A histidine on one of the target's strands was the landmark of this site, with a ring that could both make hydrogen bonds and lie against other side chains. The target was an Acinetobacter protein, described as the ferredoxin subunit of a nitrite reductase or a ring-hydroxylating dioxygenase. All structures and binding effects here were model predictions, not experimental findings.

The target: MNQDTHENHEQTDLTRTQFEKPHFEAPDFDVPYFKVPLEKVPAIGERTFLQVDDRFLVLFNIQGQFYAIDDRCPHQGASLFGGKLDGCTIQCGAHGLRFDVATGFLVNSKSMKISTYAVHCVAQRLYILLDQESAHG

The starting 64-residue minibinder: MEYIFRFEDFTLILIEDDGEFLAAAEDKNGNLIGLARLSEKKFNKMLEFAKKHPEYAKDYTIKQ

Here is the predicted structure of the unmutated complex.
């Protein structure tokens, strides 16, 4: 009996739309993101206002670390872009509320939070991840 | 922390940062071709798989 000593057959299940294979595949896109244009990347100590579809964001460069937040203060929706920045604390001009741009929380309180967005440098470009939790679960 | 694995057709970049876990992929020209948010469990599985199968990746690098 002549038989091939390498009989590694994977059974094909045609009902699964495609073959399952033990290959390491590149991830697909499953998170909404915004690619920051190079001309909108803020220098150290600066900030940039971004409009992404129906969202208004502020992107900060604080000592080489990038932070992105909603532009609208939760109290009455005032713009945060023009607020006073001290370290990682942005102060809303309307009522002087101060927020930590890294966490989004009101300084010294967990009672109020602005939306924050993860910022990552991938492929030598900045990407702002737009997946954020709803205010109501 | 970034773990960079260079496969034949793409580069895998696994990113862990303060409880955030991401997988990104670049083509041979450095263009982004994939970006996914992962659970910690799935991240660790992908990381261990990539480390255990050097035949799929030519090399990997760790960046902070």
């Amino acid at each position: 009996m002549n038989q091939d000593t390498h009989e590694n057959h994977e059974q094909t299940d045609l009902t699964r739309t495609q073959f399952e294979k033990p290959h390491f595949e590149a991830p697909d896109f499953d998170v909404p993101y915004f690619k920051v244009p190079l001309e909108k990347v803020p220098a150290i100590g600066e900030r940039t206002f971004l409009q992404v579809d129906d969202r208004f964001l502020v992107l900060f460069n604080i000592q080489g670390q990038f932070y992105a937040i909603d532009d609208r203060c939760p109290h009455q929706g005032a713009s945060l872009f023009g607020g006073k920045l001290d370290g990682c604390t942005i102060q809303c001009g309307a009522h002087g509320l101060r927020f930590d741009v890294a966490t989004g929380f009101l300084v010294n309180s967990k009672s109020m939070k602005i939306s924050t967005y993860a910022v990552h440098c991938v492929a030598q470009r900045l990407y702002i991840l737009l997946d954020q939790e709803s205010a109501h679960g | 922390m970034e773990y960079i694995f260079r496969f034949e057709d793409f580069t895998l970049i696994l990113i862990e940062d303060d409880g955030e876990f991401l997988a990104a992929a670049e083509d041979k020209n450095g263009n982004l071709i994939g970006l996914a948010r992962l659970s910690e469990k799935k991240f660790n599985k992908m990381l261990e798989f990539a480390k255990k199968h050097p035949e799929y990746a030519k090399d990997y690098t760790i960046k902070q």

That histidine was His120. At the start, the binder's strands lay against it and reached the target's loop from Phe24 to Val31, while the binder's helix met Phe24.

## Positions 22 and 33

We begin with Leu22→Ser and Ile33→Phe, which came out behind the starting design in the prediction. On the binder's third strand, Leu22 had rested against the target's His120 and Leu129; Ile33, on the fourth, had only grazed Pro27 and Phe29. The variant could not be placed reliably. Losing a hydrophobic contact was a plausible cause, though the bulkier phenylalanine could also have mattered.

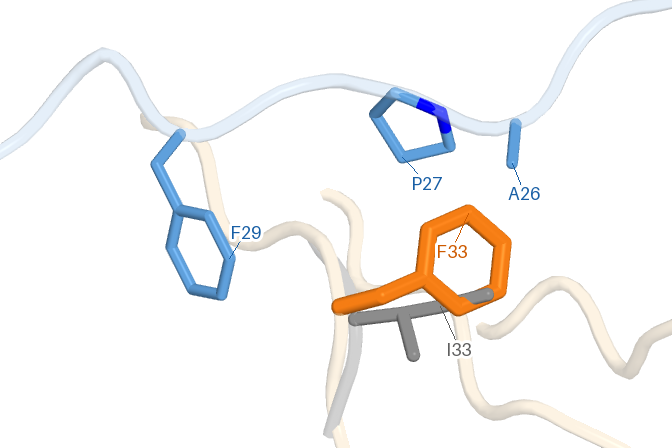
Ile33→Phe overlaid on the earlier pose near Ala26, Pro27 and Phe29, with the old side chain gray, the new one orange and target residues blue. Each close-up shows one of several predicted models, with close polar atoms joined by dashes; the text goes by what most predictions agree on, which may be fewer bonds.

## Positions 17 and 20

Asp17→Gln with Glu20→Arg came out ahead in the prediction. Asp17, on the second strand, had scarcely reached the target's His120, whereas the longer glutamine lay against it and hydrogen-bonded to it. Arg20, on the third strand, traded glutamate's bond to His120 for contact with the target's Ala118. The pose also shifted, so neither substitution could take sole credit. We carried both forward.

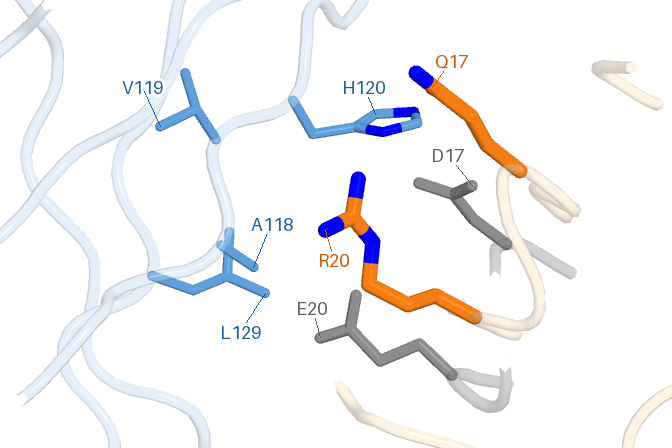
Glu20→Arg and Asp17→Gln beside the target's Ala118, Val119, His120 and Leu129.

## Positions 25 and 32

The prediction left Ala25→Leu with Leu32→Lys about level with the best design so far, and neither was kept. Leu25, on the third strand, retained the target's Phe29 and added Thr12 and Thr15. In the following loop, lysine lost Leu32's hold on the target's Tyr33 and Tyr127. Gain and loss may have cancelled as the pose moved.

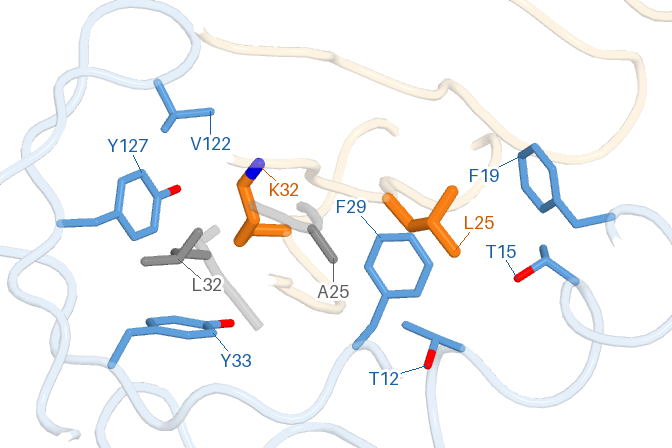
Leu32→Lys and Ala25→Leu among target residues including Thr12, Thr15, Phe29, Tyr33 and Tyr127.

## Position 49

Phe49→Tyr, in the helix, made no real difference to the prediction and was set aside. Either ring sat against the target's Pro22, His23 and Phe24, so the added hydroxyl apparently offered little.

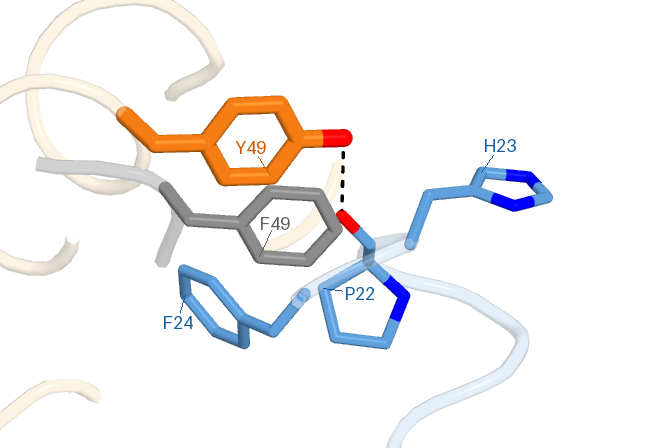
Phe49→Tyr next to the target's Pro22, His23 and Phe24.

## Positions 15 and 25

With Ile15→Ser and Ala25→Leu, the variant came out far ahead in the prediction and became the best design so far. On the second strand, Ile15 had just brushed the target's His120 and Val122; serine hydrogen-bonded to His120. Leu25 met Phe29, as alanine had. The binder's Gln17 also gained bonds to the target backbone at Val119 and Cys121, and Arg20 at Val119. Perhaps the smaller serine let this edge settle closer, but its effect was not separated from leucine's.

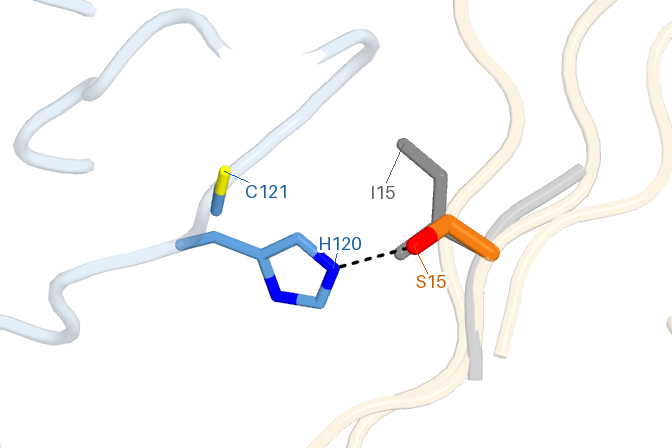
Ile15→Ser by the target's His120 and Cys121, with the old binder overlaid on the new pose.

## Positions 16, 22, 54 and 63

Glu16→Ser, Leu22→Ile, Pro54→Gln and Lys63→Tyr together fell behind in the prediction. Ile22 kept the target's His120 but lost Leu129, and in the shifted pose the binder's Leu35 and Arg37 left Val31. The other substituted positions had made little or no contact. Leucine's shape may have suited position 22, although nothing isolated it.

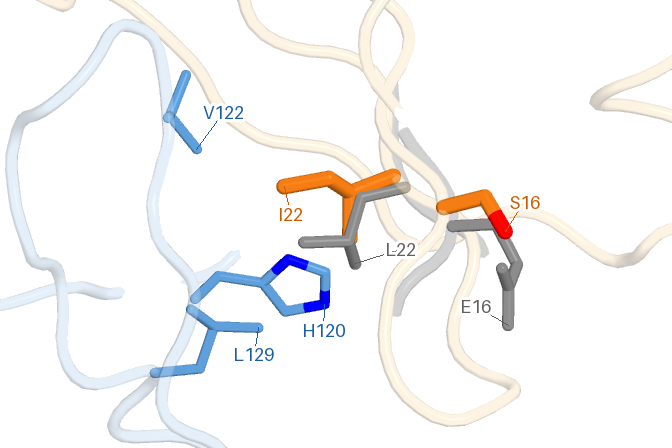
Leu22→Ile and Glu16→Ser near the target's His120, Val122 and Leu129.

## Positions 25 and 32 again

Leu25→Met with Leu32→Gly landed far behind in the prediction. Methionine still met the target's Phe29, but glycine lost Leu32's backbone hydrogen bond to Tyr33 and its packing against Tyr33 and Tyr127. Since the lysine variant had shed those contacts without a net penalty, glycine's flexibility or the methionine may have contributed.

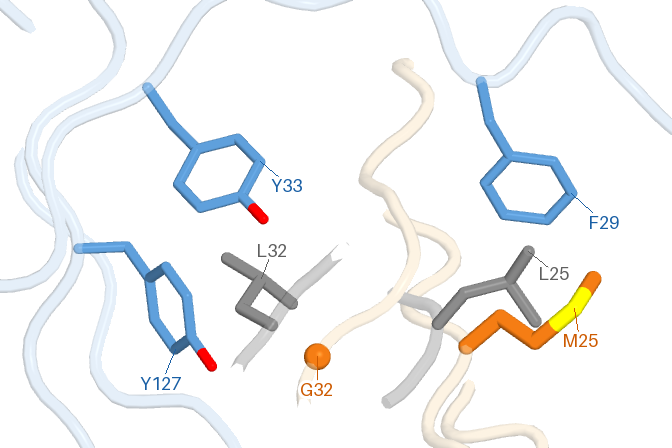
Leu32→Gly and Leu25→Met with the target's Phe29, Tyr33 and Tyr127.

## Positions 15 and 17

Ser15→Val and Gln17→Asp roughly tied with the best design so far in the prediction and were not adopted. Valine exchanged serine's bond to the target's His120 for packing on Val122. Aspartate lost glutamine's bonds to the target backbone but bonded to His120 as the pose shifted. This edge seemed to accept more than one arrangement.

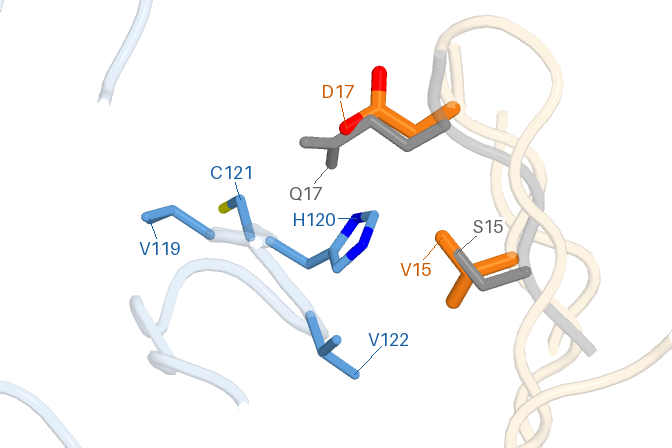
Gln17→Asp and Ser15→Val along the target's Val119, His120, Cys121 and Val122.

## Position 2

On its own, Glu2→Asp came out ahead in the prediction, and we kept it. The shorter side chain, on the first strand, preserved a hydrogen bond to the backbone of the target's Ala123 while giving up contact with Val122. Elsewhere, the binder's Arg20 settled against His120. Aspartate may have held the same bond with less flexibility to lose.

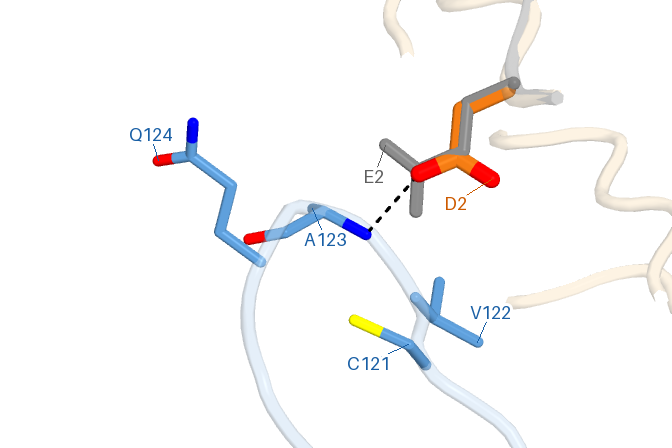
Glu2→Asp near the target's Cys121, Val122, Ala123 and Gln124, with the old binder overlaid on the new pose.

## Position 60

Tyr60→Phe left the prediction essentially unchanged and was not retained. Neither ring, on the fifth strand, made a lasting contact with the target.

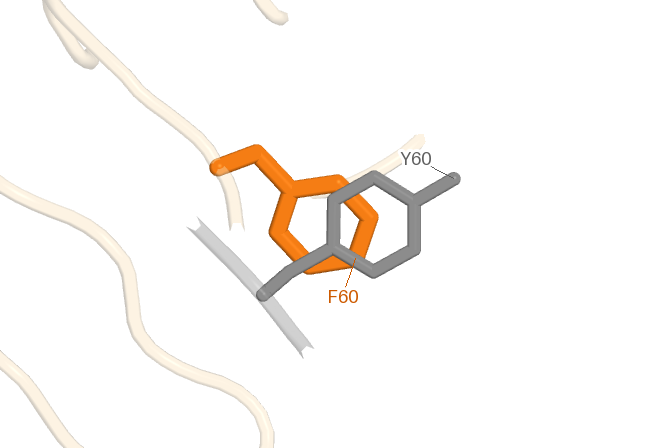
Tyr60→Phe, with no target residue close enough to be drawn.

## Positions 9, 20, 26 and 42

The variant with Asp9→Glu, Arg20→Lys, Glu26→Gln and Lys42→Asn came out far behind in the prediction. Arg20 had lain against the target's Ala118 and His120, bonding to His120 and the Val119 backbone. Lysine kept the charge but hardly made contact. Gln26 lost a salt bridge to the target's Arg125, Asn42 a bond to the Glu25 backbone, and Glu9 a contact with Leu14. Any of these losses could have contributed.

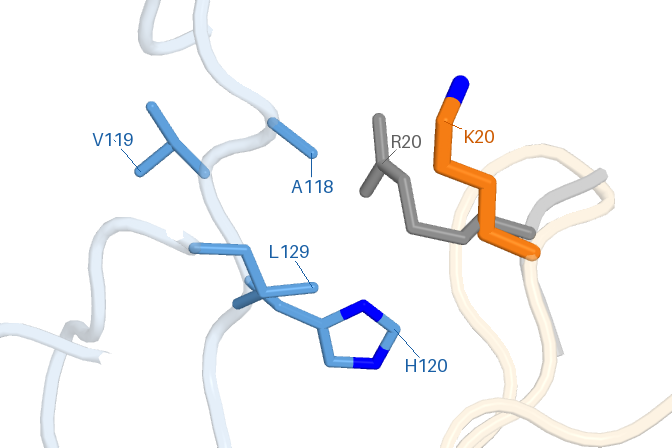
Arg20→Lys facing the target's Ala118, Val119, His120 and Leu129.

## Positions 17 and 35

Gln17→Tyr with Leu35→Arg put the variant far behind in the prediction, with no dependable pose. Gln17 had bonded to the target backbone beside His120. Leu35, on the fourth strand, had paired backbone to backbone with the target's Asp30 and Val31, its side chain against Val31 and Tyr33. A charge in that hydrophobic patch, or a bulky ring at 17, may have been hard to accommodate.

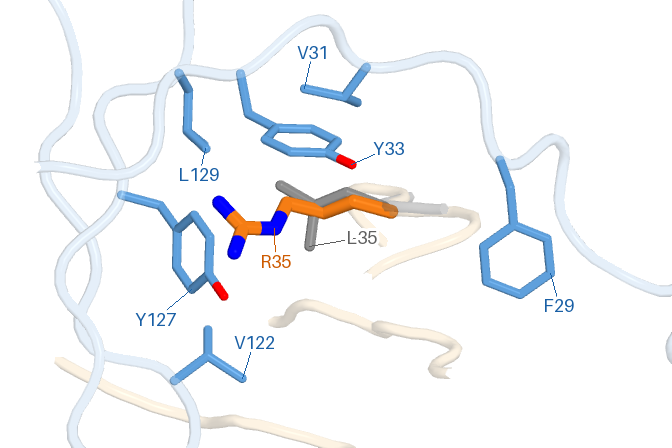
Leu35→Arg overlaid on the earlier pose, among target residues including Val31, Tyr33, Tyr127 and Leu129.

## Positions 4 and 32

Ile4→Thr with Leu32→Val came out neither ahead nor behind in the prediction, so the best design so far stood. Position 4 had no stable contact either way. Valine kept the backbone bond to the target's Tyr33 and the packing on Tyr127, suggesting that a smaller hydrophobic residue sufficed. The binder's Leu35 moved from Val31 to Tyr127, Tyr56 reached Lys21, and Glu26 lost its salt bridge.

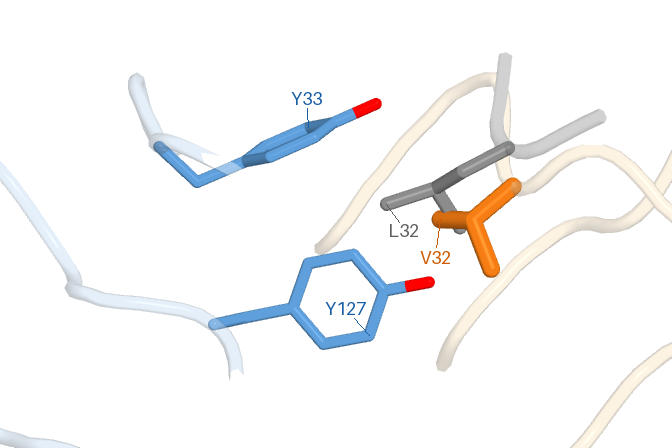
Leu32→Val beside the target's Tyr33 and Tyr127.

## Positions 13, 16, 20 and 42

The prediction placed Ile13→Tyr, Glu16→Asp, Arg20→Ile and Lys42→Leu, taken together, far behind. Ile20 touched the target's Ala118 but could not replace arginine's hydrogen bonds. Leu42 swapped its bond to the Glu25 backbone for packing on Phe24, and the binder's Asp2 lost Ala123. Tyr13 added contact with Ala123, while Asp16 made none. The new packing apparently did not repay the lost polar contacts.

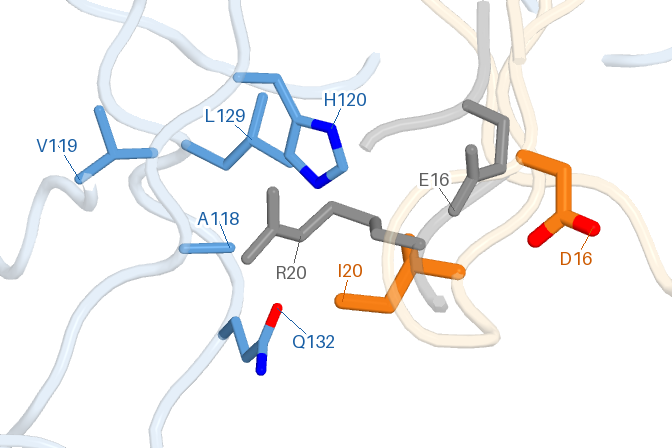
Arg20→Ile and Glu16→Asp near target residues including Ala118, Val119 and His120.

## Position 49 again

Phe49→Leu finished about even in the prediction and was dropped. Leucine lost the target's Pro22 but stayed on Phe24, where the binder's Phe7 replaced Met46. An aromatic ring seemed optional here.

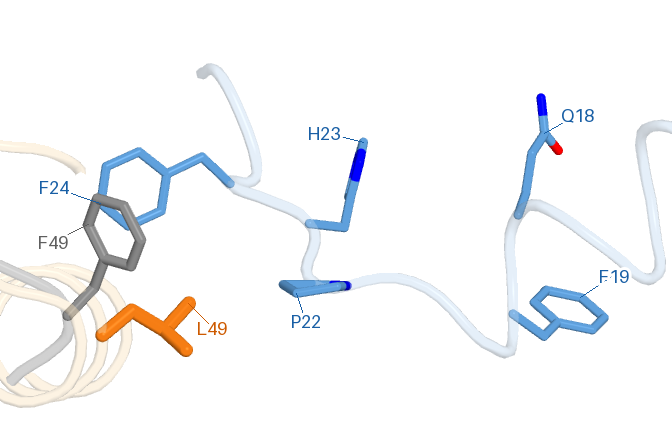
Phe49→Leu near target residues including Pro22, His23 and Phe24.

## Positions 31, 32, 50 and 58

Asn31→Glu, Leu32→Val, Ala50→Leu and Lys58→Ile came out ahead in the prediction, and all were carried forward. Asn31 and Ala50 had had no steady partners. Now Glu31, in the loop, formed a salt bridge with the target's Lys35, and Leu50 reached from the helix to Phe24. Val32 behaved as before, and Ile58 stayed clear of the target. Since the earlier valine variant had only tied, Glu31 and Leu50 were the likelier contributors.

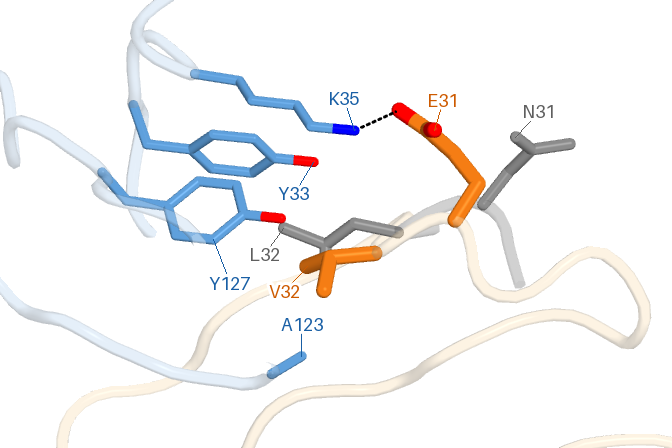
Leu32→Val and Asn31→Glu with the target's Tyr33, Lys35, Ala123 and Tyr127.

## Positions 35 and 37

Leu35→Tyr with Arg37→Leu trailed far behind in the prediction. Tyrosine preserved the backbone pairing and reached the target's His120 and Leu129, but its strand neighbour Leu37 lost arginine's salt bridge to Asp131. The pose shifted, and the binder's Asp2, Ser15 and Gln17 each lost contact along the target's His120 to Ala123 stretch. The larger ring may have gained its contacts at their expense.

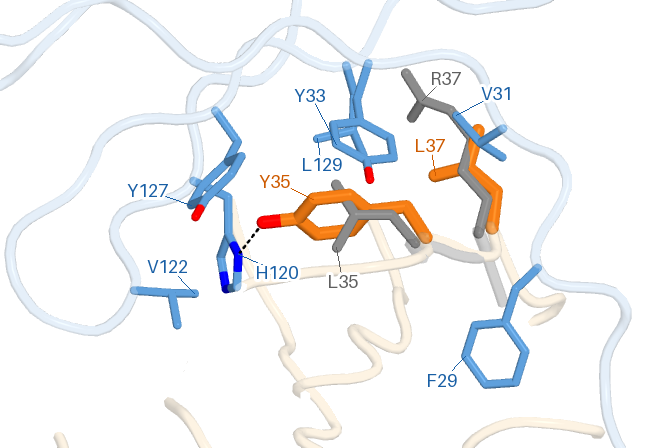
Leu35→Tyr and Arg37→Leu among target residues including Val31, Tyr33, His120, Tyr127 and Leu129.

## Positions 20 and 33

Arg20→Asn with Ile33→Met came out far behind in the prediction. The short asparagine lost the target's Ala118 and the bond to His120, while methionine only skimmed Tyr33, as isoleucine had. The loss of arginine's reach was the likelier explanation.

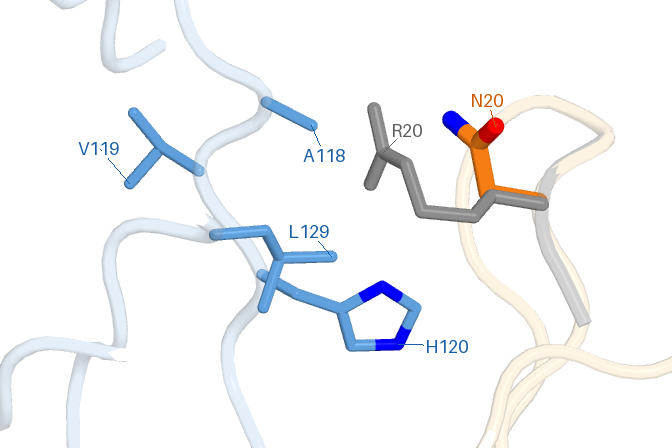
Arg20→Asn opposite the target's Ala118, Val119, His120 and Leu129.

## What the target wanted

The best design overall was the variant that added Glu31, Val32, Leu50 and Ile58. It came out far ahead of the start in the prediction, with a confidently modelled interface.

Its sequence: MDYIFRFEDFTLILSEQDGRFLAALEDKNGEVIGLARLSEKKFNKMLEFLKKHPEYAIDYTIKQ

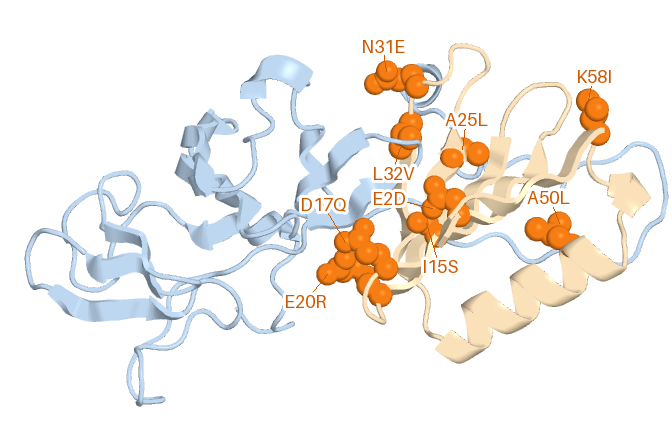
The final complex, with the target pale blue, the binder pale orange and side chains that differ from the start as orange spheres.

Around the target's His120, the predictions favored hydrogen-bonding side chains: Ser15, Gln17 and especially Arg20, although Val15 with Asp17 did about as well. Leu22 supplied hydrophobic support against His120 and Leu129, and the short Asp2 bonded to the Ala123 backbone.

Across the rest of the site, they favored hydrophobic side chains: Leu25 on the target's Phe29, leucine or valine at 32 on Tyr127, and Met46, Phe49 and Leu50 around Phe24, with some freedom at 49. Leu35 combined packing with backbone pairing to the target's Asp30 and Val31. Charge was favored where it had a partner, with the binder's Glu31 facing Lys35 and Arg37 facing Asp131.

The predictions argued against replacing Arg20 or Leu22, putting glycine at 32 or arginine or tyrosine at 35, and giving up Arg37. Each of those substitutions came with others, however, so each warning remained an inference.